User: The target is bacterial ferredoxin–NADP reductase.

Target sequence: MAHAATRTFEVPVNIYRPASPFRGKALQNINLTPDDPDNDVRHVVLDLSGGDLRYFEGQSIGIVPPGTDAQGKPHKLRLYSIASSRIGDNKDGKTVSLCVKRVVYKHPETGEIVRGVASNFICDLAPGDDVSITGPTGKTFLLPEDPSTNLVLIATGTGIAPFRAFLRRIYDEMDTPWQGKVWLFFGMQNSNSYLYQDELAGYTAKGDFEIVEAISREQKNAQGGRMYVQHRIAEHAAALWELISGGNTYTYICGLKGMEDGIDDAFTAAAAAKDTVWKDYRYNLKQSGFWHVETY

Starting minibinder: MSFKNSFELYQYLLFLAQEMDMSKDELIKFLKRQLKKDNGKNKEFIESILKALESDDDGNNTTFNFVVDDQPFKLTTSEIVDLLSKYQ

Here is the predicted structure of the unmutated complex.
Amino acid sequence: MAHAATRTFEVPVNIYRPASPFRGKALQNINLTPDDPDNDVRHVVLDLSGGDLRYFEGQSIGIVPPGTDAQGKPHKLRLYSIASSRIGDNKDGKTVSLCVKRVVYKHPETGEIVRGVASNFICDLAPGDDVSITGPTGKTFLLPEDPSTNLVLIATGTGIAPFRAFLRRIYDEMDTPWQGKVWLFFGMQNSNSYLYQDELAGYTAKGDFEIVEAISREQKNAQGGRMYVQHRIAEHAAALWELISGGNTYTYICGLKGMEDGIDDAFTAAAAAKDTVWKDYRYNLKQSGFWHVETY
Amino acid sequence: MSFKNSFELYQYLLFLAQEMDMSKDELIKFLKRQLKKDNGKNKEFIESILKALESDDDGNNTTFNFVVDDQPFKLTTSEIVDLLSKYQ
């Protein structure tokens, strides 16, 4: 098995630490799901002007909510995957964007709606509000440097964030056009929660880029159940196996923890058709730097 | 109201750890309280997570098999603790 190439540049990490965060400001808060009654997902643009924070696609930043908890203790930072390329949405090198779902939970004993601290702070941001920012973090879930590399991107929900960053980098910003195949498998609950749909569709005109959608409440798998991303992977299993086993393909998985089992089941069948034990092969891909997972 | 099953309790643990800034010690206290309330329904799940949180030792790495929307979903004790610790 070939090994992933060593990077030629140093990855920025921990430019701002929790003890001394960068004090940024919110610039923009866009509701990505205005017609979805079940989900409230925001695209938030943060101003980095006046500081030294820089980042690469695939990294995360920490957000420190203001104030204290009920015991008077400062809130802990929360890490969020960066949704923008290294030059930011405004292409000036002075912003970072996040894709954040508002988290609420019905208290099991009282029935009261309990609001998650960091996600509600971020989803409530208005232009001009102060935001304490740390990081960046992450050294491994990053784009390869060679533009001939194939990319398999598997996302659910807000797990699209790093892949939006990747696509902006490779199709709008790099001097050398991306030459490899890019294959996005994107799972979501319904069409009203299709994050970045028009932007993602636009990239199909810029390279060998294909989107395969799994809309679980609107589409049925071959067994009549809901269409999840693993079912779409199973439909393309032979072509995906050829791409992944060809020695120049990086695979990235980002989204809900439960997605991993179904993906493994689909590839187990595909690999077995080629006399290969998928779990052993996947382990080798991971150790060689071709298999990257960030699930939550 | 009580937790219907261990998957529901798992989801609430993630919410407490990831969204409410609960520390490891606070999660342990919550789980001990839930163990008293549980009437045995989620006992294996609660005890496995408590043991891993209290000892920093994965010597009992149980696999929990959930079914979510007709799809199997498996988690080990170690995976759950890693998720609970990811934002600590």

Reply: Every structure and binding outcome here is a computed prediction, not a measurement.

User: The first mutant is Y12L/K86E. Binder Tyr12 rests against target Tyr105 and Pro108, and binder Lys86 hydrogen-bonds to the target backbone at Thr295. Is it predicted to bind more strongly than the start?

Reply: No, more weakly. Leu12 reaches only Tyr105, and Glu86 has no steady partner. Either loss could be responsible. The start remains the baseline.

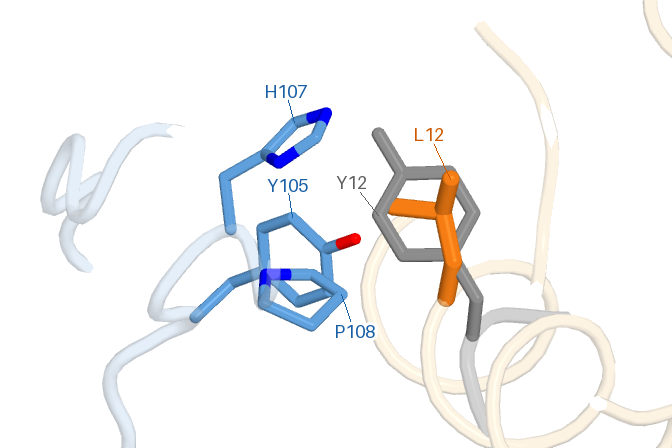
Y12L, with the old side chain gray, the new one orange, and target Tyr105, His107 and Pro108 blue. Dashes in these pictures mark polar contacts in a single prediction; the text counts only contacts that most of the models share.

User: Binder Phe15 lies against target Val103, Tyr105, Val114 and Gly116, while binder Asp21 hydrogen-bonds to target His75 and Lys76. Does F15I/D21F give the target a stronger predicted partner?

Reply: No, a far weaker one, with no reliable binding pose. Branched isoleucine may fit the patch poorly, or phenylalanine may be too bulky at 21.

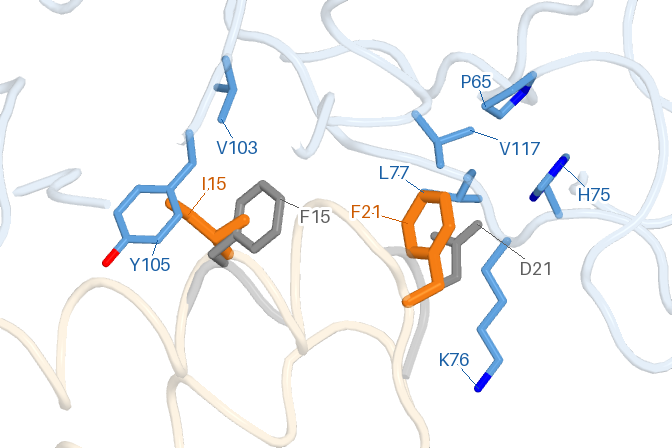
F15I/D21F near target His75, Lys76, Val103 and Tyr105.

User: Binder Asp69 forms a salt bridge with target Arg226 and a hydrogen bond with Tyr228; binder Glu79 pairs with target Lys257. Is D69S/E79H an upgrade?

Reply: No, a large predicted downgrade. The binder cannot be placed confidently, plausibly because two positive target residues lose their acidic partners together.

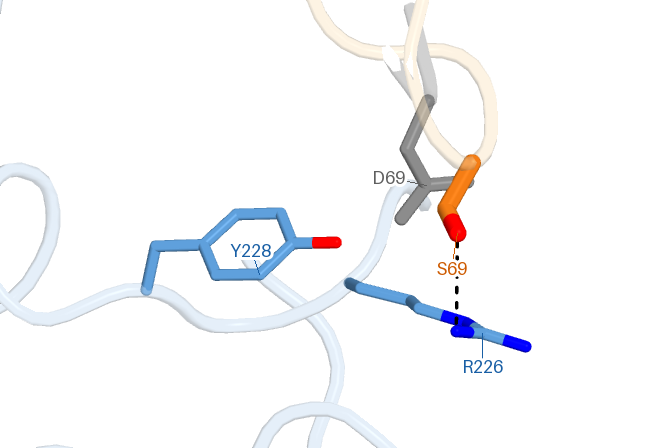
D69S beside target Arg226 and Tyr228.

User: Binder Ser6 has no steady target contact, and Leu75, in the second strand, touches target Lys257. Does S6N/L75I reduce affinity?

Reply: No, predicted affinity increases, making this the baseline. Asn6 still lacks a partner, and Ile75 still touches Lys257. Binder Lys74 gains packing against target Asp261, but other contacts disappear, so the interface offers no clear explanation.

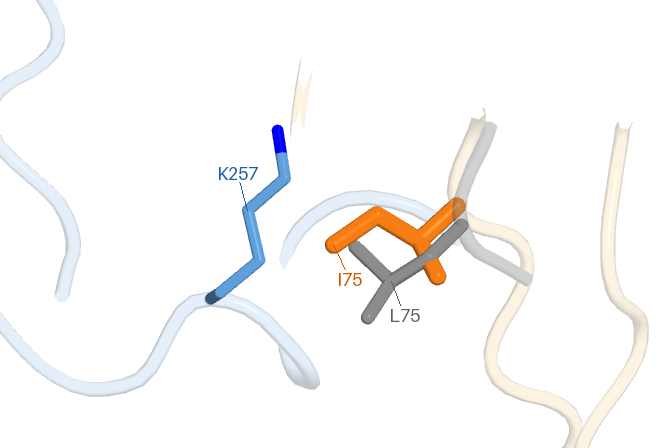
L75I beside target Lys257.

User: F15Y/D21Q changes the ring lying on target Val103, Tyr105 and Val114, and the loop aspartate bonded to target His75. Does it retain, exceed or fall short of the baseline's predicted binding?

Reply: It falls far short, and no dependable pose emerges. The added hydroxyl may be awkward to accommodate, or the longer glutamine may miss His75.

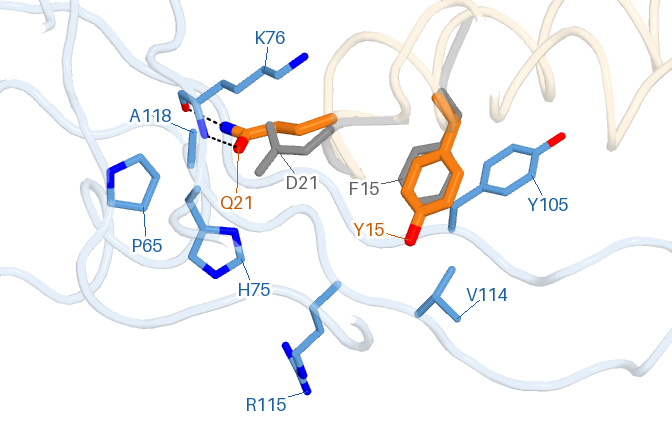
F15Y/D21Q near target His75, Lys76, Tyr105 and Val114.

User: Y12F/E79M alters the tyrosine against target Tyr105 and Pro108, and the glutamate paired with target Lys257. Is this mutant a stronger binder?

Reply: No, it is predicted to be much weaker, and its placement is uncertain. Phenylalanine preserves the ring, so losing the salt bridge seems the likelier cause, though neither substitution is isolated.

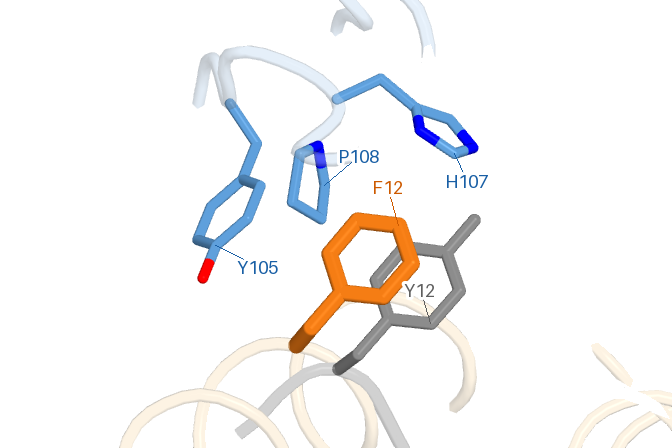
Y12F beside target Tyr105, His107 and Pro108.

User: Y12D/K37L replaces that same tyrosine and the second helix's Lys37, which pairs with target Glu109. Could you check whether the target gets a stronger partner?

Reply: It gets a far weaker one in the prediction. Asp12 hydrogen-bonds to target Tyr105 and still touches Pro108, but Leu37 has no steady partner, and binder Glu19 loses its hydrogen bond to target Ser119. Removing both a ring and a salt bridge may shift the first helix.

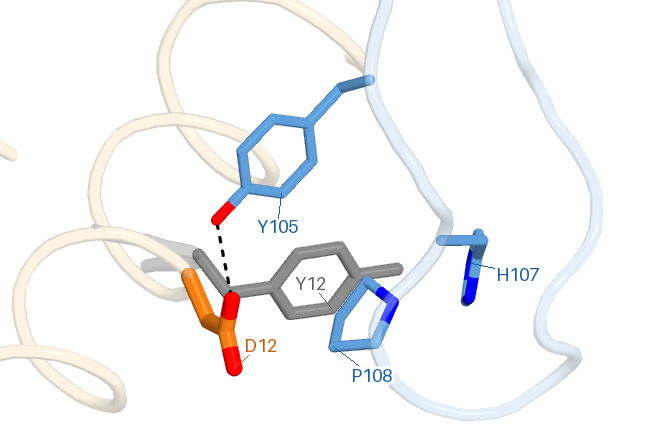
Y12D beside target Tyr105, His107 and Pro108.

User: Binder Glu26 pairs with target Lys73, and binder Asp69 engages target Arg226 and Tyr228. Is E26A/D69I an upgrade?

Reply: No, a predicted downgrade. Ala26 loses contact, and Ile69 merely leans on Arg226. Packing alone probably cannot replace two salt bridges and a hydrogen bond.

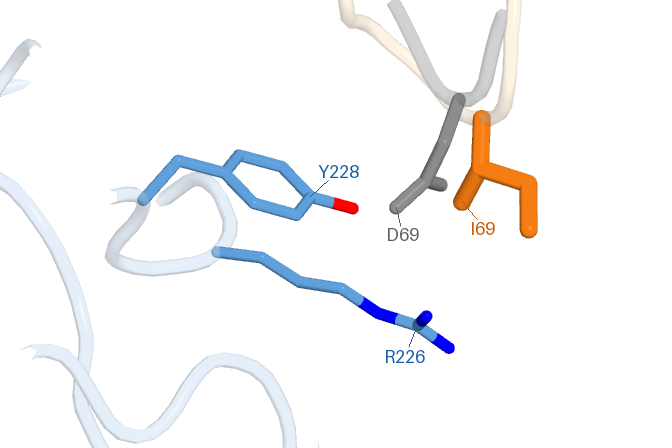
D69I beside target Arg226 and Tyr228.

User: Binder Phe15 covers target Val103, Tyr105 and Val114, and binder Met20 touches target Val114 and Val117. Does F15M/M20E reduce affinity?

Reply: No, predicted affinity seems steady, and the baseline stays. Met15 keeps Val103 and Tyr105, while Glu20 hydrogen-bonds to target Tyr105 and, through its backbone, Arg78. Binder Glu19 trades its salt bridge with Arg78 for bonds to the target backbone. Gains and losses may roughly cancel.

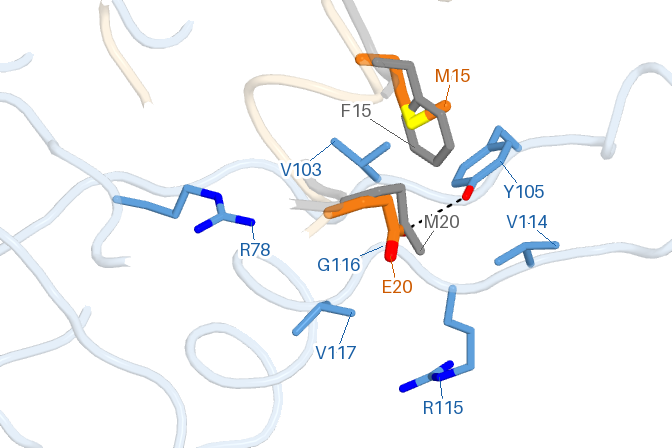
F15M/M20E near target Arg78, Val103, Tyr105 and Val117.

User: M1Q/F15A changes that phenylalanine again, along with Met1, which touches target Pro108 and Glu109. Is the baseline's predicted binding retained, exceeded or missed?

Reply: Missed by a wide margin, with no trustworthy pose. Alanine probably leaves the hydrophobic patch uncovered, although losing Met1 may contribute.

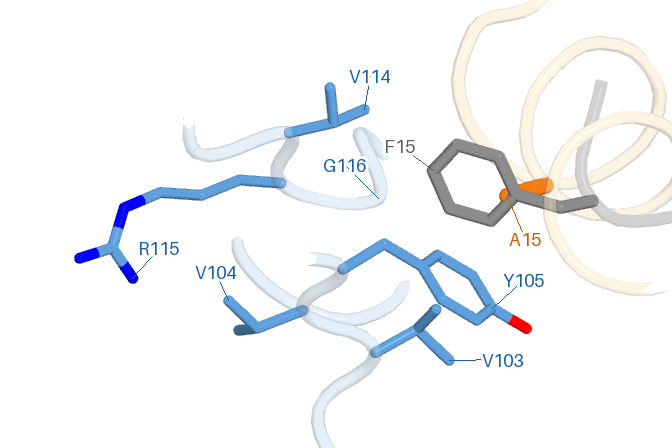
F15A beside target Val103, Tyr105 and Val114.

User: Binder Glu19 pairs with target Arg78, touches Val103, and hydrogen-bonds to Val117 and Ser119. Binder Arg33 pairs with target Glu109. Is E19F/R33K a stronger binder?

Reply: No, modelled binding is far weaker, and no convincing complex forms. Lysine keeps the charge at 33, so suspicion falls on Phe19, which cannot reproduce the carboxylate's polar bonds.

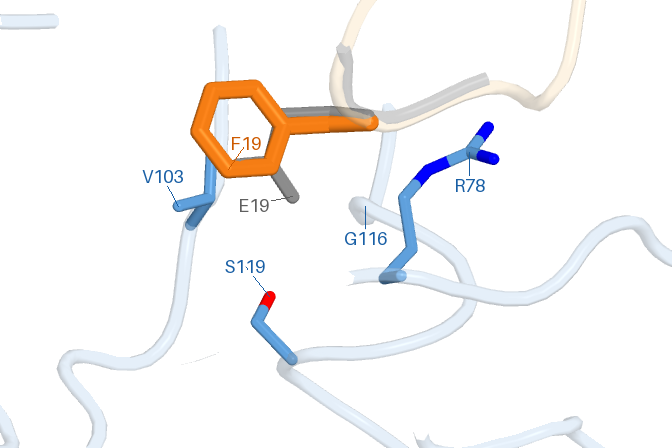
E19F among target Arg78, Val103, Gly116 and Ser119.

User: Binder Ser2 has no steady contact, and binder Asp21 hydrogen-bonds to target His75. Does S2K/D21L give the target a stronger partner?

Reply: Yes, a far stronger predicted partner, which becomes the baseline. Lys2 only grazes target Glu109, whereas Leu21 nestles among target Pro65, Lys76, Arg78 and Ala118. Binder Glu19 also gains bonds to the target backbone at Ala118 and Ser119.

The substitutions are not separated, but the contacts suggest leucine fills a pocket lined partly by the hydrocarbon stems of lysine and arginine. The earlier phenylalanine may have been too bulky there, and glutamine too polar, though both came with changes at 15.

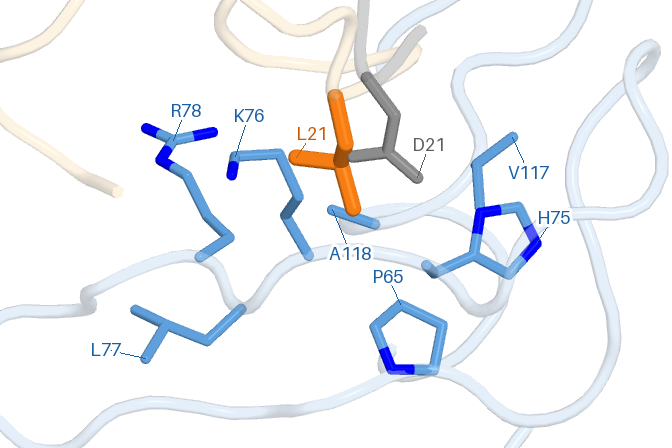
D21L among target Pro65, His75, Lys76, Arg78 and Ala118.

User: Binder Met1 now rests on target His107, and binder Phe3 just brushes target Tyr105. Is M1H/F3I an upgrade?

Reply: No, a large predicted downgrade. His1 has no steady contact, and Ile3 meets target Pro108. Binder Glu19 and Leu21 both lose target Ala118, suggesting that the N-terminus influences how the first helix sits.

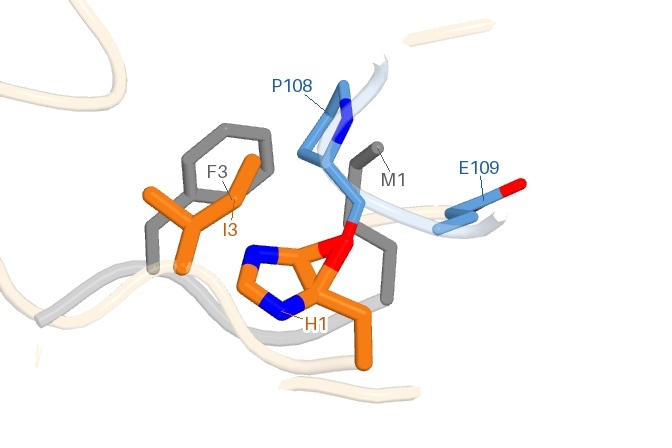
M1H/F3I near target Pro108 and Glu109, with the old binder laid onto the new pose.

User: Binder Phe15 covers target Val103, Tyr105, Val114 and Gly116, and binder Met20 touches target Gly116 and Val117. Does F15V/M20D reduce affinity?

Reply: Yes, predicted affinity drops sharply, leaving no reliable pose. Valine and aspartate may be too short to make the contacts that methionine and glutamate managed on the earlier baseline.

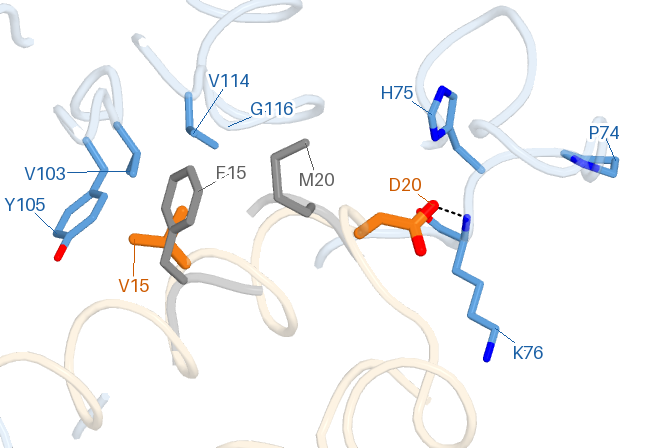
F15V/M20D near target Lys76, Val103, Tyr105 and Gly116.

User: F15Y/L83Q alters the same ring and the fourth helix's Leu83, which touches target Tyr296. Does it retain, exceed or fall short of the baseline's predicted binding?

Reply: It falls short. Tyr15 keeps most of the packing and hydrogen-bonds to the target backbone at Val114. Gln83 only skims target Lys257 and Tyr296, and binder Tyr87 loses its bond to target Thr295. Tyrosine apparently can fit, so the cost may lie near the binder's C-terminus.

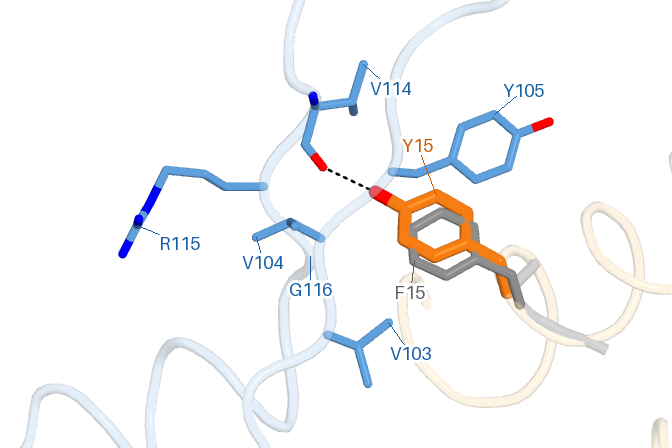
F15Y beside target Val103, Tyr105, Val114 and Gly116.

User: Which design is best overall?

Reply: The one carrying S2K/S6N/D21L/L75I, which is predicted to bind far better than the start, with a confidently modelled interface.

Final sequence: MKFKNNFELYQYLLFLAQEMLMSKDELIKFLKRQLKKDNGKNKEFIESILKALESDDDGNNTTFNFVVDDQPFKITTSEIVDLLSKYQ

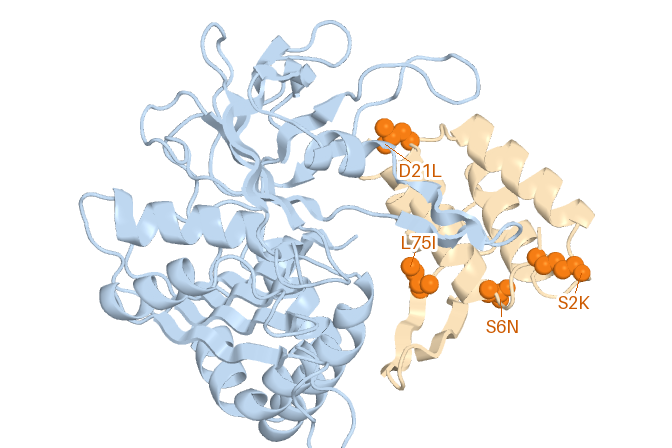
The final complex, with the target pale blue, the binder pale orange, and side chains that differ from the start as orange spheres.

User: What does this target want from a binder?

Reply: Substitutions come in pairs, so individual preferences are inferred. Around the binder's first helix, the predictions favor a large hydrophobic residue at 15 over target Val103 and Tyr105, glutamate at 19 for target Arg78 and Ser119, and leucine at 21 between target Pro65 and Ala118. Phenylalanine suits 15, with methionine tolerated alongside Glu20. Keeping binder Met1, Phe3 and Tyr12 is also favored.

Across the interface, they favor acids at binder 69 and 79, facing target Arg226 and Lys257. They also favor hydrophobic packing, with binder Phe73 and Ile75 against target Lys257, and binder Leu83 and Tyr87 against target Tyr296.

The predictions argue against small or beta-branched residues at 15, removing the acids at 19, 69 or 79, and, more tentatively, making 83 polar.